The target, a cupin from Actinomycetes: MSTGSHGDVQLENEHFRVTQWTIEPGGVIPMHRHDFEYVVIPLVTDIMHVRNADGTEIEAALQTGVSYTRPAGSEHEVSNPHSSANIVFVEVEKLA
The starting nanobody: QVQLVETGGGLVQAGGSLRLSCAASGSTSNIKVMGWFRQAPGKEREFVATIDWSSGITYYADSVKGRFTISRDNGKNMVYLQMHSLKPEDTAIYYCAAFAYDPDTNLGLLVYWGQGTQVTVSS

Predicted structure:
């Protein structure tokens, strides 16, 4: 069964891993935990839905090119329940 | 806290025009983006248009490009949506939205919503 999302690793070295994520309309990146601190760089403007491991839910606003950080240990499911367009963003994980 | 108040909704014939306004008040210094979303009966809420508060760079949903224009007045904390060539498919509740930094965490943008204003386009 397709999740309606995919990640494409653009580069990885000893310090960073850079992945572009796409979430199609109705798609989801299933519950996952981030082992590293990371930067999110939206490539589109839209609203993304986030369900945290503790059950809290938020609407994360994405503005093209406006970056933000997330701490290591973040655990969540991320979805595109409300848009007819792809949600696309880049994650830059700080490995070292 | 940011409060958003929309005005300008109403009933209009297809092909007509309307101008929506949204006033922001409260803790507005962290607002990065303002914009409009809409929700038609039985449908999901969808993006319409946003404007970056400082730079004025705009983004539009494909369905409204060429017909809608978003603009801002930073001095009055106002955002506007000028709608032309309205179609019955544009019938929806239109919500003003503000994307603002969380001042306590800097973990991304929070979204604040207005109460919405009804736009009805008759055929």
């Amino acid at each position: 069964m397709s999740t309606g999302s995919h990640g494409d690793v653009q580069l990885e070295n000893e310090h960073f891993r850079v992945t572009q994520w796409t979430i199609e309309p109705g798609g989801v990146i299933p519950m996952h935990r981030h082992d590293f601190e990371y930067v999110v760089i939206p490539l589109v403007t839209d609203i993304m839905h986030v369900r945290n491991a503790d059950g809290t839910e938020i609407e994360a606003a994405l503005q093209t090119g406006v970056s933000y950080t997330r701490p290591a240990g973040s655990e969540h499911e991320v979805s595109n329940p409300h848009s007819s367009a792809n949600i696309v963003f880049v994650e830059v994980e700080k490995l070292a | 806290q940011v409060q958003l108040v929309e005005t300008g909704g109403g009933l209009v014939q297809a092909g007509g025009s309307l101008r929506l306004s949204c006033a922001a008040s409260g803790s507005t210094s962290n607002i990065k983006v303002m914009g409009w979303f809409r929700q038609a009966p039985g449908k999901e809420r969808e993006f319409v248009a946003t404007i970056d508060w400082s730079s004025g760079i705009t983004y539009y949903a494909d369905s409204v490009k060429g017909r809608f224009t978003i603009s801002r007045d930073n001095g009055k904390n106002m955002v506007y949506l000028q709608m032309h060539s309205l179609k019955p498919e544009d019938t929806a509740i239109y919500y003003c939205a503000a994307f603002a930094y969380d001042p306590d965490t800097n973990l991304g943008l929070l979204v604040y919503w207005g109460q919405g204003t009804q736009v009805t386009v008759s055929s």

Cupins are a large family built on a compact beta-barrel fold. The nanobody addressed a face of this one formed by strand residues Asp46, Ile47, Val50, Ile58 to Leu62 and Tyr68 to Arg70, with loop residues around them, including Thr45, Gln63, Thr64, Val66 and His82. Much of that face is apolar, with polar groups at its margins and a negative charge at Glu59. Numbers simply count along each chain.

In the starting model, the binder's CDR3 supplied the core. Its Phe99 lay against the target's Ile47 and Ala61, Val111 against Ile47 and Glu59, and Leu109 against Ala61, with a backbone-to-backbone hydrogen bond there too. From CDR1, Val33 met Gln63; from CDR2, Thr50 met Thr45 and Tyr59 met Gln63 and Thr64. In the framework, Arg45 formed a salt bridge with Glu59, Trp113 hydrogen-bonded to Glu59, and Glu44 hydrogen-bonded to His82.

Structures and outcomes alike were computed: every verdict on binding is a prediction resting on a modelled interface, not a measurement. Each mutant was compared with the reference, the best design so far, and replaced it only if predicted to bind better.

## Mutant 1: positions 59, 106 and 109

This mutant carried methionine in place of Tyr59 (CDR2), glycine in place of Asn106 and tryptophan in place of Leu109 (both CDR3). It was predicted to bind worse, so the reference stood. Met59 kept the target's Thr64 but lost Gln63, and Thr50 lost Thr45. Yet Trp109 kept its hold on Ala61 and added Gln63, Val66 and Tyr68, Gly106 gained a backbone hydrogen bond to Arg70, and the binder's Tyr101 reached Tyr68. The contacts do not explain the decline.

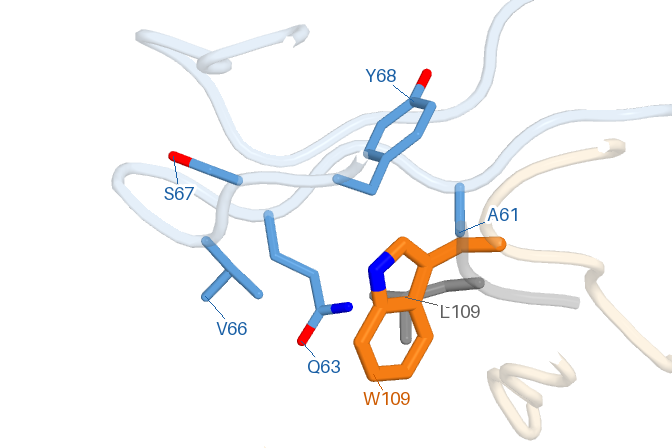
Tryptophan in place of Leu109 (orange over gray), near the target's Ala61, Gln63, Val66, Ser67 and Tyr68 (blue). Throughout, dashed lines are the polar contacts of just the one model drawn; only those that persist from model to model count as bonds in the text.

## Mutant 2: positions 59 and 110

Phenylalanine in place of Tyr59 was paired with proline in place of Leu110 in CDR3. Predicted affinity was far lower, and neither mutation was kept. In the reference, Tyr59 lay against the target's Gln63 and Thr64, while Leu110 made only light contact with Ala61. The mutant's placement was too uncertain to read new contacts. Proline restricts a backbone, which may have disturbed the loop, but the two mutations were not separated.

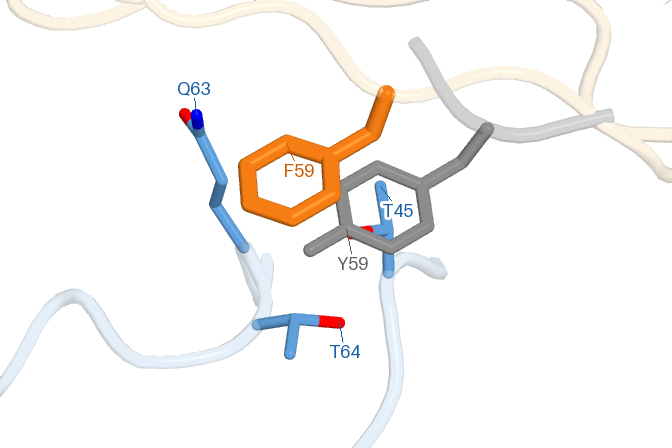
Phenylalanine in place of Tyr59, near the target's Thr45, Gln63 and Thr64.

## Mutant 3: positions 99 and 101

Here tyrosine in place of Phe99 came with phenylalanine in place of Tyr101, both in CDR3. The mutant underperformed the reference in silico by a wide margin, and the reference remained. Phe99 had rested on the target's Ile47 and Ala61, whereas Tyr101 had no lasting contact. No dependable model of the new interface emerged. One possible reason is that Tyr99 brought a polar hydroxyl to an apolar patch.

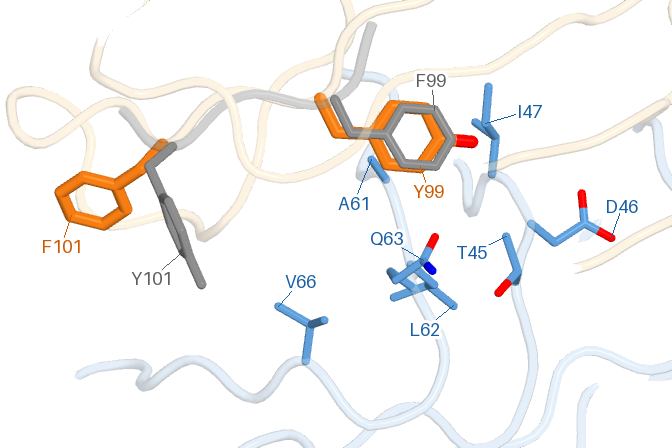
Tyrosine in place of Phe99 and phenylalanine in place of Tyr101, near the target's Thr45, Asp46, Ile47, Ala61, Leu62, Gln63 and Val66.

## Mutant 4: positions 99 and 108

The mutations were leucine in place of Phe99 and valine in place of Gly108, again in CDR3. Predicted affinity fell sharply, leaving the reference as it was. Before the change, Phe99 covered the target's Ile47 and Ala61, and Gly108 only brushed Tyr68. The new contacts could not be modelled reliably. Leucine is apolar but lacks the broad aromatic ring, a plausible loss at position 99, though Val108 may have contributed.

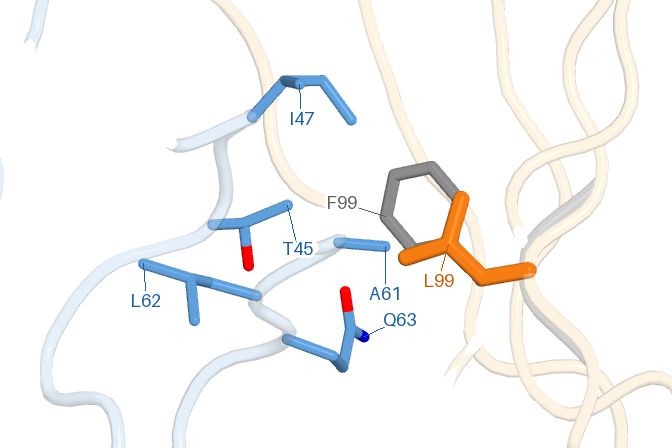
Leucine in place of Phe99, laid onto the earlier design's pose, near the target's Thr45, Ile47, Ala61, Leu62 and Gln63.

## Mutant 5: positions 59 and 99

Histidine in place of Tyr59 joined isoleucine in place of Phe99. This mutant was predicted to bind much worse than the reference, which was retained. The mutations touched two separate contacts: Tyr59 with the target's Gln63 and Thr64, and Phe99 with Ile47 and Ala61. What replaced them was unclear, as the model settled on no trustworthy arrangement. Isoleucine, like leucine, offers no aromatic ring, which may have mattered.

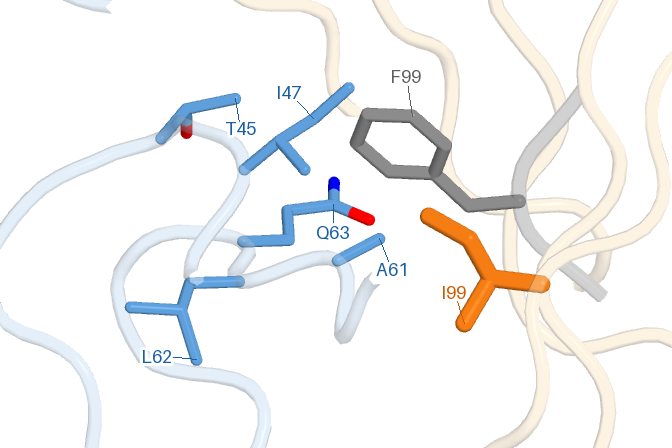
Isoleucine in place of Phe99, near the target's Thr45, Ile47, Ala61, Leu62 and Gln63.

## Mutant 6: positions 101 and 108

Phenylalanine in place of Tyr101 was tested with lysine in place of Gly108. In silico, the pair fell far short of the reference, and both mutations were dropped. Neither original residue did much at the interface: Tyr101 had no steady partner, and Gly108 lightly met the target's Tyr68. The mutant's own contacts remained unresolved. Lysine's positive charge, with no acidic partner among the contacts at this position, may have been a cost.

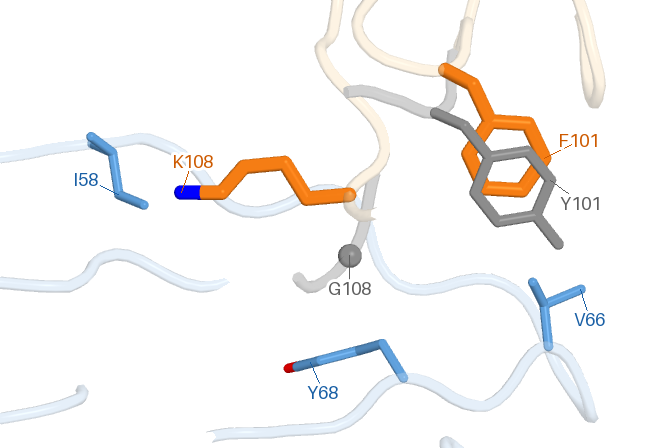
Lysine in place of Gly108 and phenylalanine in place of Tyr101, near the target's Ile58, Val66 and Tyr68.

## Mutant 7: positions 59 and 107

Proline in place of Tyr59 was combined with glycine in place of Leu107 in CDR3. Predicted affinity was higher, and both mutations passed into the new reference. Pro59 still met the target's Gln63 but gave up Thr64. Leu107 had lightly touched Tyr68, Thr69, Arg70 and Pro71; Gly107 touched only Tyr68. Direct contacts at these two positions shrank, so they do not account for the gain, nor can it be assigned to either mutation.

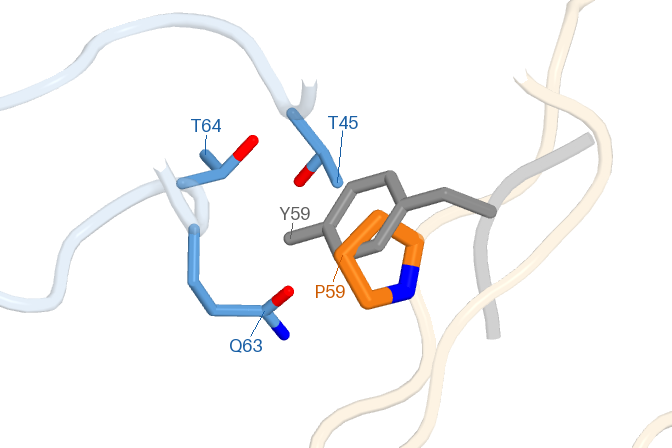
Proline in place of Tyr59, near the target's Thr45, Gln63 and Thr64.

## Mutant 8: positions 99 and 106

Into this reference went histidine in place of Phe99 and aspartate in place of Asn106. The mutant was predicted to bind far worse, and the reference held. Phe99 now lay against the target's Thr45, Ile47, Ala61 and Gln63, while Asn106 hydrogen-bonded to Thr69. The mutant gave no firm picture of either site. Histidine is aromatic but more polar than phenylalanine, perhaps a poor exchange beside Ile47 and Ala61.

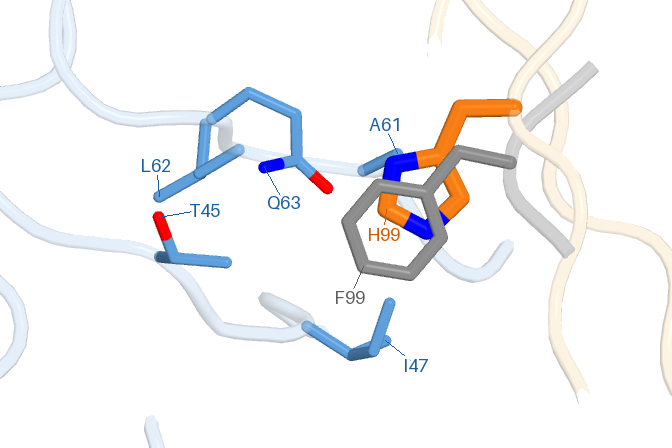
Histidine in place of Phe99, near the target's Thr45, Ile47, Ala61, Leu62 and Gln63.

## Mutant 9: positions 50, 59 and 106

Three mutations came together: arginine in place of Thr50, serine in place of Pro59 and methionine in place of Asn106. Predicted affinity dropped heavily, and none was carried forward. In the reference, Thr50 met the target's Thr45 and hydrogen-bonded to Gln63, Pro59 also met Gln63, and Asn106 hydrogen-bonded to Thr69. Their replacements could not be placed with confidence. Methionine's apolar side chain could not supply asparagine's hydrogen bonding, one possible factor among three.

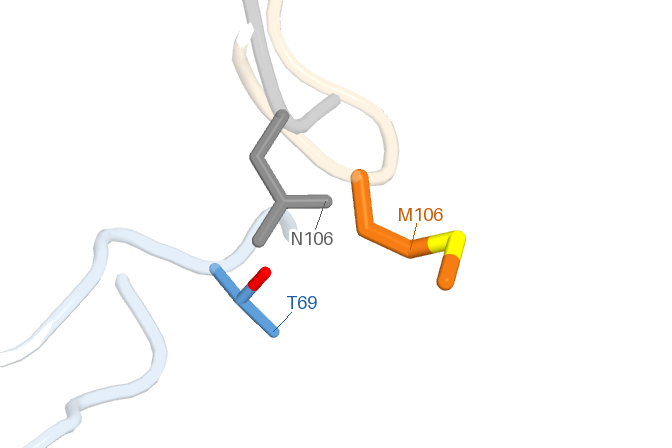
Methionine in place of Asn106, near the target's Thr69.

## Mutant 10: positions 57 and 109

Leucine in place of Ile57 (CDR2) accompanied serine in place of Leu109. The result was a far lower predicted affinity, with the reference unchanged. Ile57 had only grazed the target's Gln63. Leu109 did more, covering Ala61 and sharing a backbone-to-backbone hydrogen bond with it. The new interface was not reliably defined. Serine is smaller and more polar than leucine, so lost apolar cover at position 109 is a reasonable suspicion.

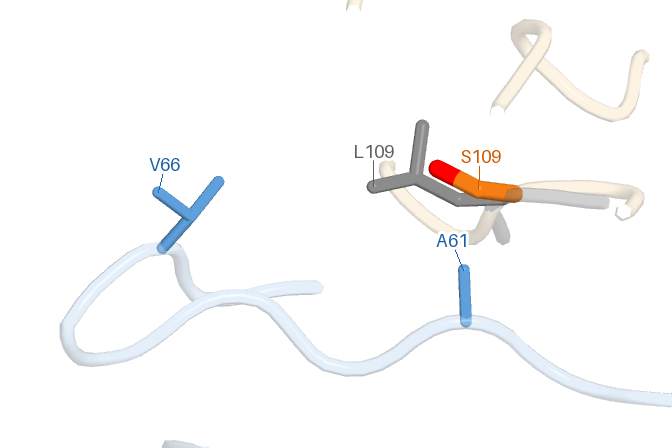
Serine in place of Leu109, near the target's Ala61 and Val66.

## Mutant 11: positions 32, 109 and 111

Glycine in place of Lys32 (CDR1), serine in place of Leu109 and methionine in place of Val111 (CDR3) were tried together. The trio greatly underperformed the reference in silico and was set aside. Lys32 had lain against the target's Val66, Leu109 against Ala61, and Val111 against Ile47 and Glu59. No replacement contacts could be trusted. Three sites changed at once, though small, polar Ser109 may again have been a weakness.

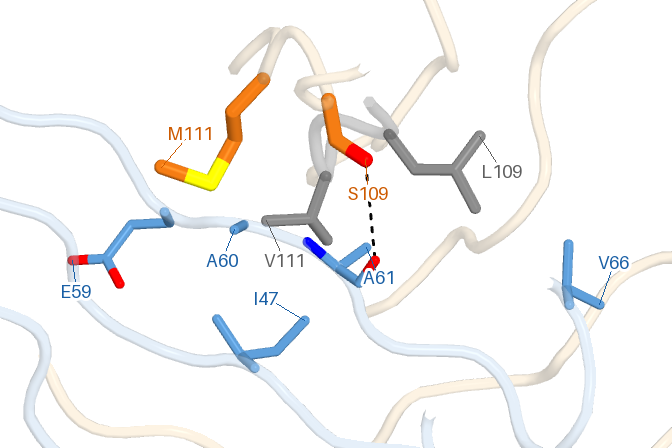
Serine in place of Leu109 and methionine in place of Val111, near the target's Ile47, Glu59, Ala60, Ala61 and Val66.

## Mutant 12: positions 99, 109 and 111

All three mutations fell in CDR3: leucine in place of Phe99, phenylalanine in place of Leu109 and isoleucine in place of Val111. Predicted affinity was far lower, and the reference stayed. The binding pose shifted. Leu99 retained just a light touch on the target's Ala61; Phe109 kept the backbone bond there but not the packing. Ile111 stayed on Ile47 and formed a backbone-to-backbone hydrogen bond with Glu59. Elsewhere, Val33 lost Gln63, and Phe37 lost Asp46 and Ile47. Losing the ring at position 99 may have contributed to this wider retreat.

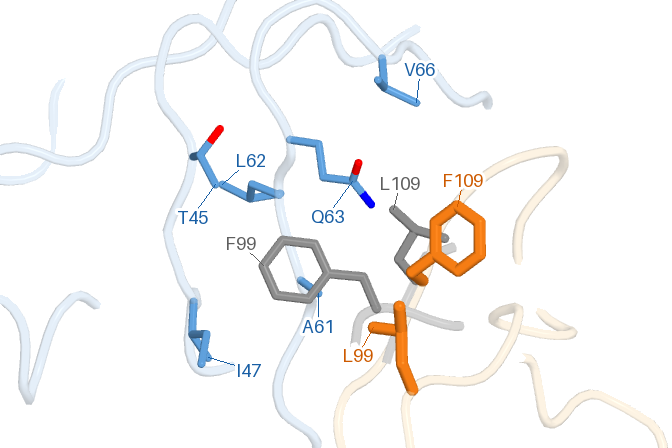
Phenylalanine in place of Leu109 and leucine in place of Phe99, near the target's Thr45, Ile47, Ala61, Leu62, Gln63 and Val66.

## Mutant 13: positions 99, 109 and 110

Tyrosine was introduced three times, in place of Phe99, Leu109 and Leu110. This mutant was predicted to bind far worse, and the reference was not replaced. Phe99 had covered the target's Thr45, Ile47, Ala61 and Gln63, Leu109 had covered Ala61, and Leu110 had rested on Ile58. The contacts of the tyrosines stayed uncertain. A hydroxyl at position 99 may again have suited the apolar patch poorly, but the trial did not isolate it.

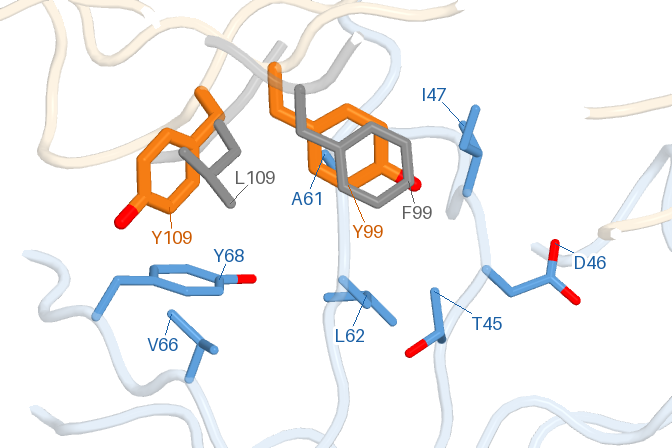
Tyrosine in place of Phe99 and of Leu109, near the target's Thr45, Asp46, Ile47, Ala61, Leu62, Val66 and Tyr68.

## Mutant 14: positions 52 and 59

Leucine in place of Asp52 (CDR2) was paired with tyrosine in place of Pro59, restoring the original residue there. The mutant outperformed the reference in silico and became the new one, with Gly107 still in place. Asp52 had barely met the target's Gln63 and Val66; Leu52 packed against Gln63. Tyr59 recovered Thr64 alongside Gln63, while Leu109 lost its packing on Ala61. Exchanging a charged side chain for an apolar one may have helped, though the pair shared the gain.

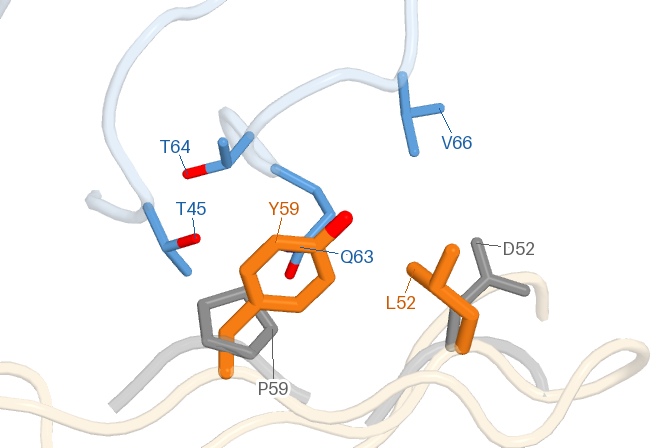
Tyrosine in place of Pro59 and leucine in place of Asp52, near the target's Thr45, Gln63, Thr64 and Val66.

## Mutant 15: positions 109 and 110

Tyrosine in place of Leu109 came with isoleucine in place of Leu110. Predicted affinity was essentially unchanged, so the reference stood. Tyr109 kept the backbone bond with the target's Ala61 and packed on Ala61, Val66 and Tyr68. Ile110, like Leu110, only skimmed Glu59 and Ala61. Leu52 also reached Val66, and Phe99 reached Leu62. These added contacts brought no predicted benefit, and the model offers no clear reason.

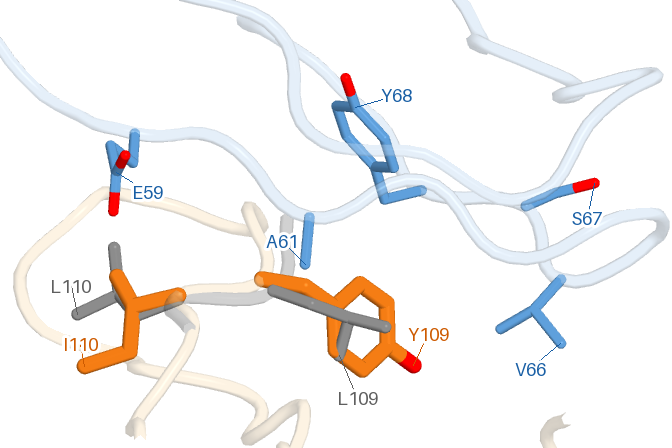
Tyrosine in place of Leu109 and isoleucine in place of Leu110, near the target's Glu59, Ala61, Val66, Ser67 and Tyr68.

## Mutant 16: positions 108, 109 and 110

Starting from the same reference, this mutant repeated tyrosine in place of Leu109 and isoleucine in place of Leu110, and added leucine in place of Gly108. It was predicted to bind better, and all three mutations entered the reference. Leu108 packed on the target's Ile58, Ala60, Tyr68 and Arg70, where Gly108 had only touched Tyr68. Tyr109 kept its backbone bond with Ala61 and met Val66 and Tyr68. Thr105 gained Ile58, while Thr50 lost Thr45. Since the previous pair alone changed nothing, the gain can be traced to Leu108 in that setting, probably through its added apolar surface.

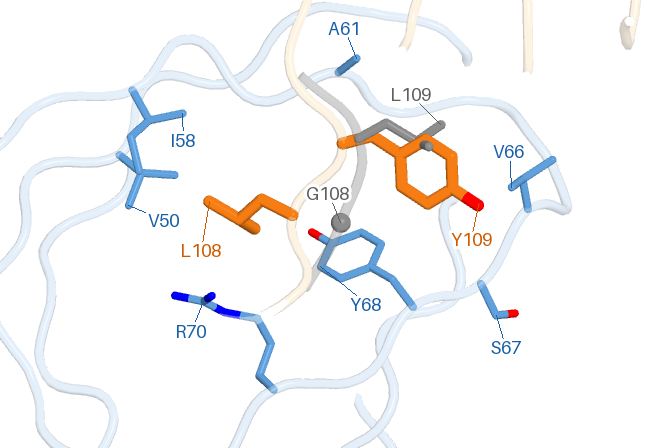
Tyrosine in place of Leu109 and leucine in place of Gly108, near the target's Val50, Ile58, Ala61, Val66, Ser67, Tyr68 and Arg70.

## Mutant 17: positions 33 and 109

Alanine in place of Val33 (CDR1) was joined by arginine in place of Tyr109. Predicted affinity was much lower, and the reference was kept. Val33 had packed on the target's Gln63, and Tyr109 on Val66 and Tyr68 while sharing its backbone bond with Ala61. The mutant's contacts could not be established. Arginine's charge may have been unwelcome beside apolar Val66, though the smaller Ala33 could also have mattered.

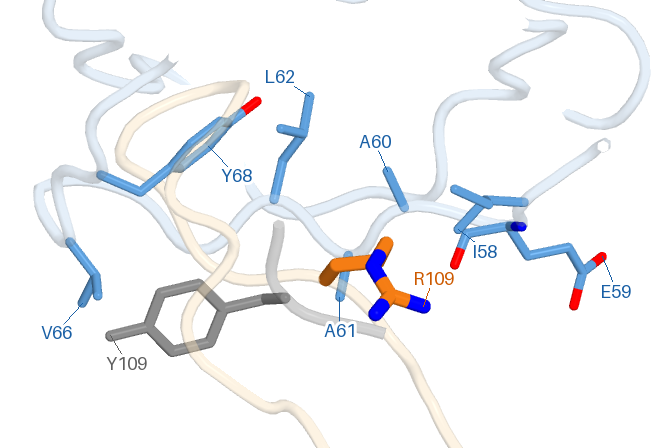
Arginine in place of Tyr109, laid onto the earlier design's pose, near the target's Ile58, Glu59, Ala60, Ala61, Leu62, Val66 and Tyr68.

## Mutant 18: positions 59 and 111

Phenylalanine in place of Tyr59 was tested with serine in place of Val111. The mutant was predicted to bind worse, and the reference stood. Phe59 kept both of its partners, the target's Gln63 and Thr64. Ser111, however, made only light contact with Ile47, Glu59 and Ala61, where Val111 had packed on the first two, and Trp113 lost its hydrogen bond to Glu59. Serine's smaller, more polar side chain is the likelier weakness, though Phe59 was not tested alone.

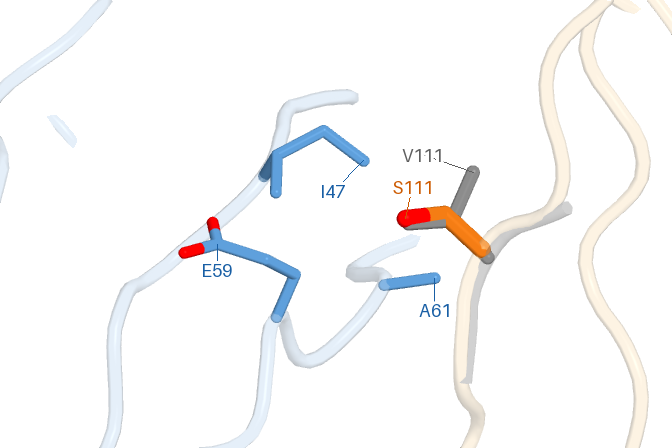
Serine in place of Val111, near the target's Ile47, Glu59 and Ala61.

## The best design and what the target favored

Mutant 16 finished as the best design, with a far higher predicted affinity than the start. It carried Leu52, Gly107, Leu108, Tyr109 and Ile110: QVQLVETGGGLVQAGGSLRLSCAASGSTSNIKVMGWFRQAPGKEREFVATILWSSGITYYADSVKGRFTISRDNGKNMVYLQMHSLKPEDTAIYYCAAFAYDPDTNGLYIVYWGQGTQVTVSS

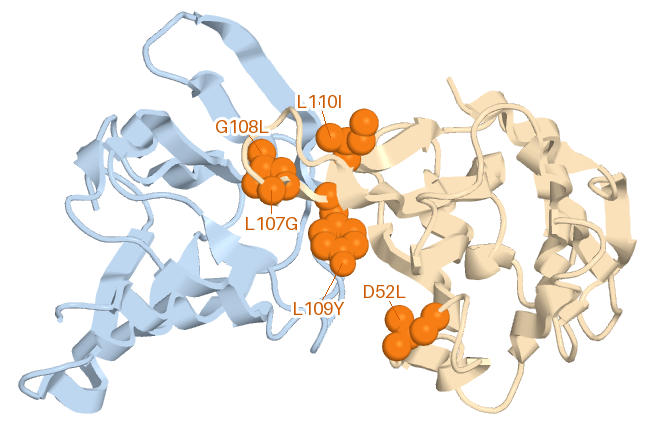
The whole final complex, target pale blue and binder pale orange, with the side chains that differ from the start as orange spheres.

The predictions favored an apolar CDR3 core. Position 99 called for phenylalanine, set against the target's Thr45, Ile47, Ala61 and Gln63; tyrosine, leucine, isoleucine and histidine all came with large predicted losses, though always beside other mutations. Position 108 rewarded leucine over Ile58, Ala60, Tyr68 and Arg70, the best-isolated gain; valine and lysine there had failed in other company. Position 109 accepted leucine or tyrosine, while mutants with serine or arginine fared far worse. At position 111, valine against Ile47 and Glu59 was the safest choice, since every mutant that replaced it lost ground.

Around that core, apolar Leu52 met Gln63 and Val66, and Tyr59 met Gln63 and Thr64, but their separate contributions remain unsettled. Proline at 59 also appeared in an improved mutant. Val33 on Gln63 and Trp113, with its hydrogen bond to Glu59, completed the frame and were best preserved.

The predictions therefore advised against polar or charged side chains at positions 99, 108 and 109, tyrosine at 109 excepted, and against a small polar one at 111. They also cautioned against counting contacts: some mutants gained them without any predicted benefit.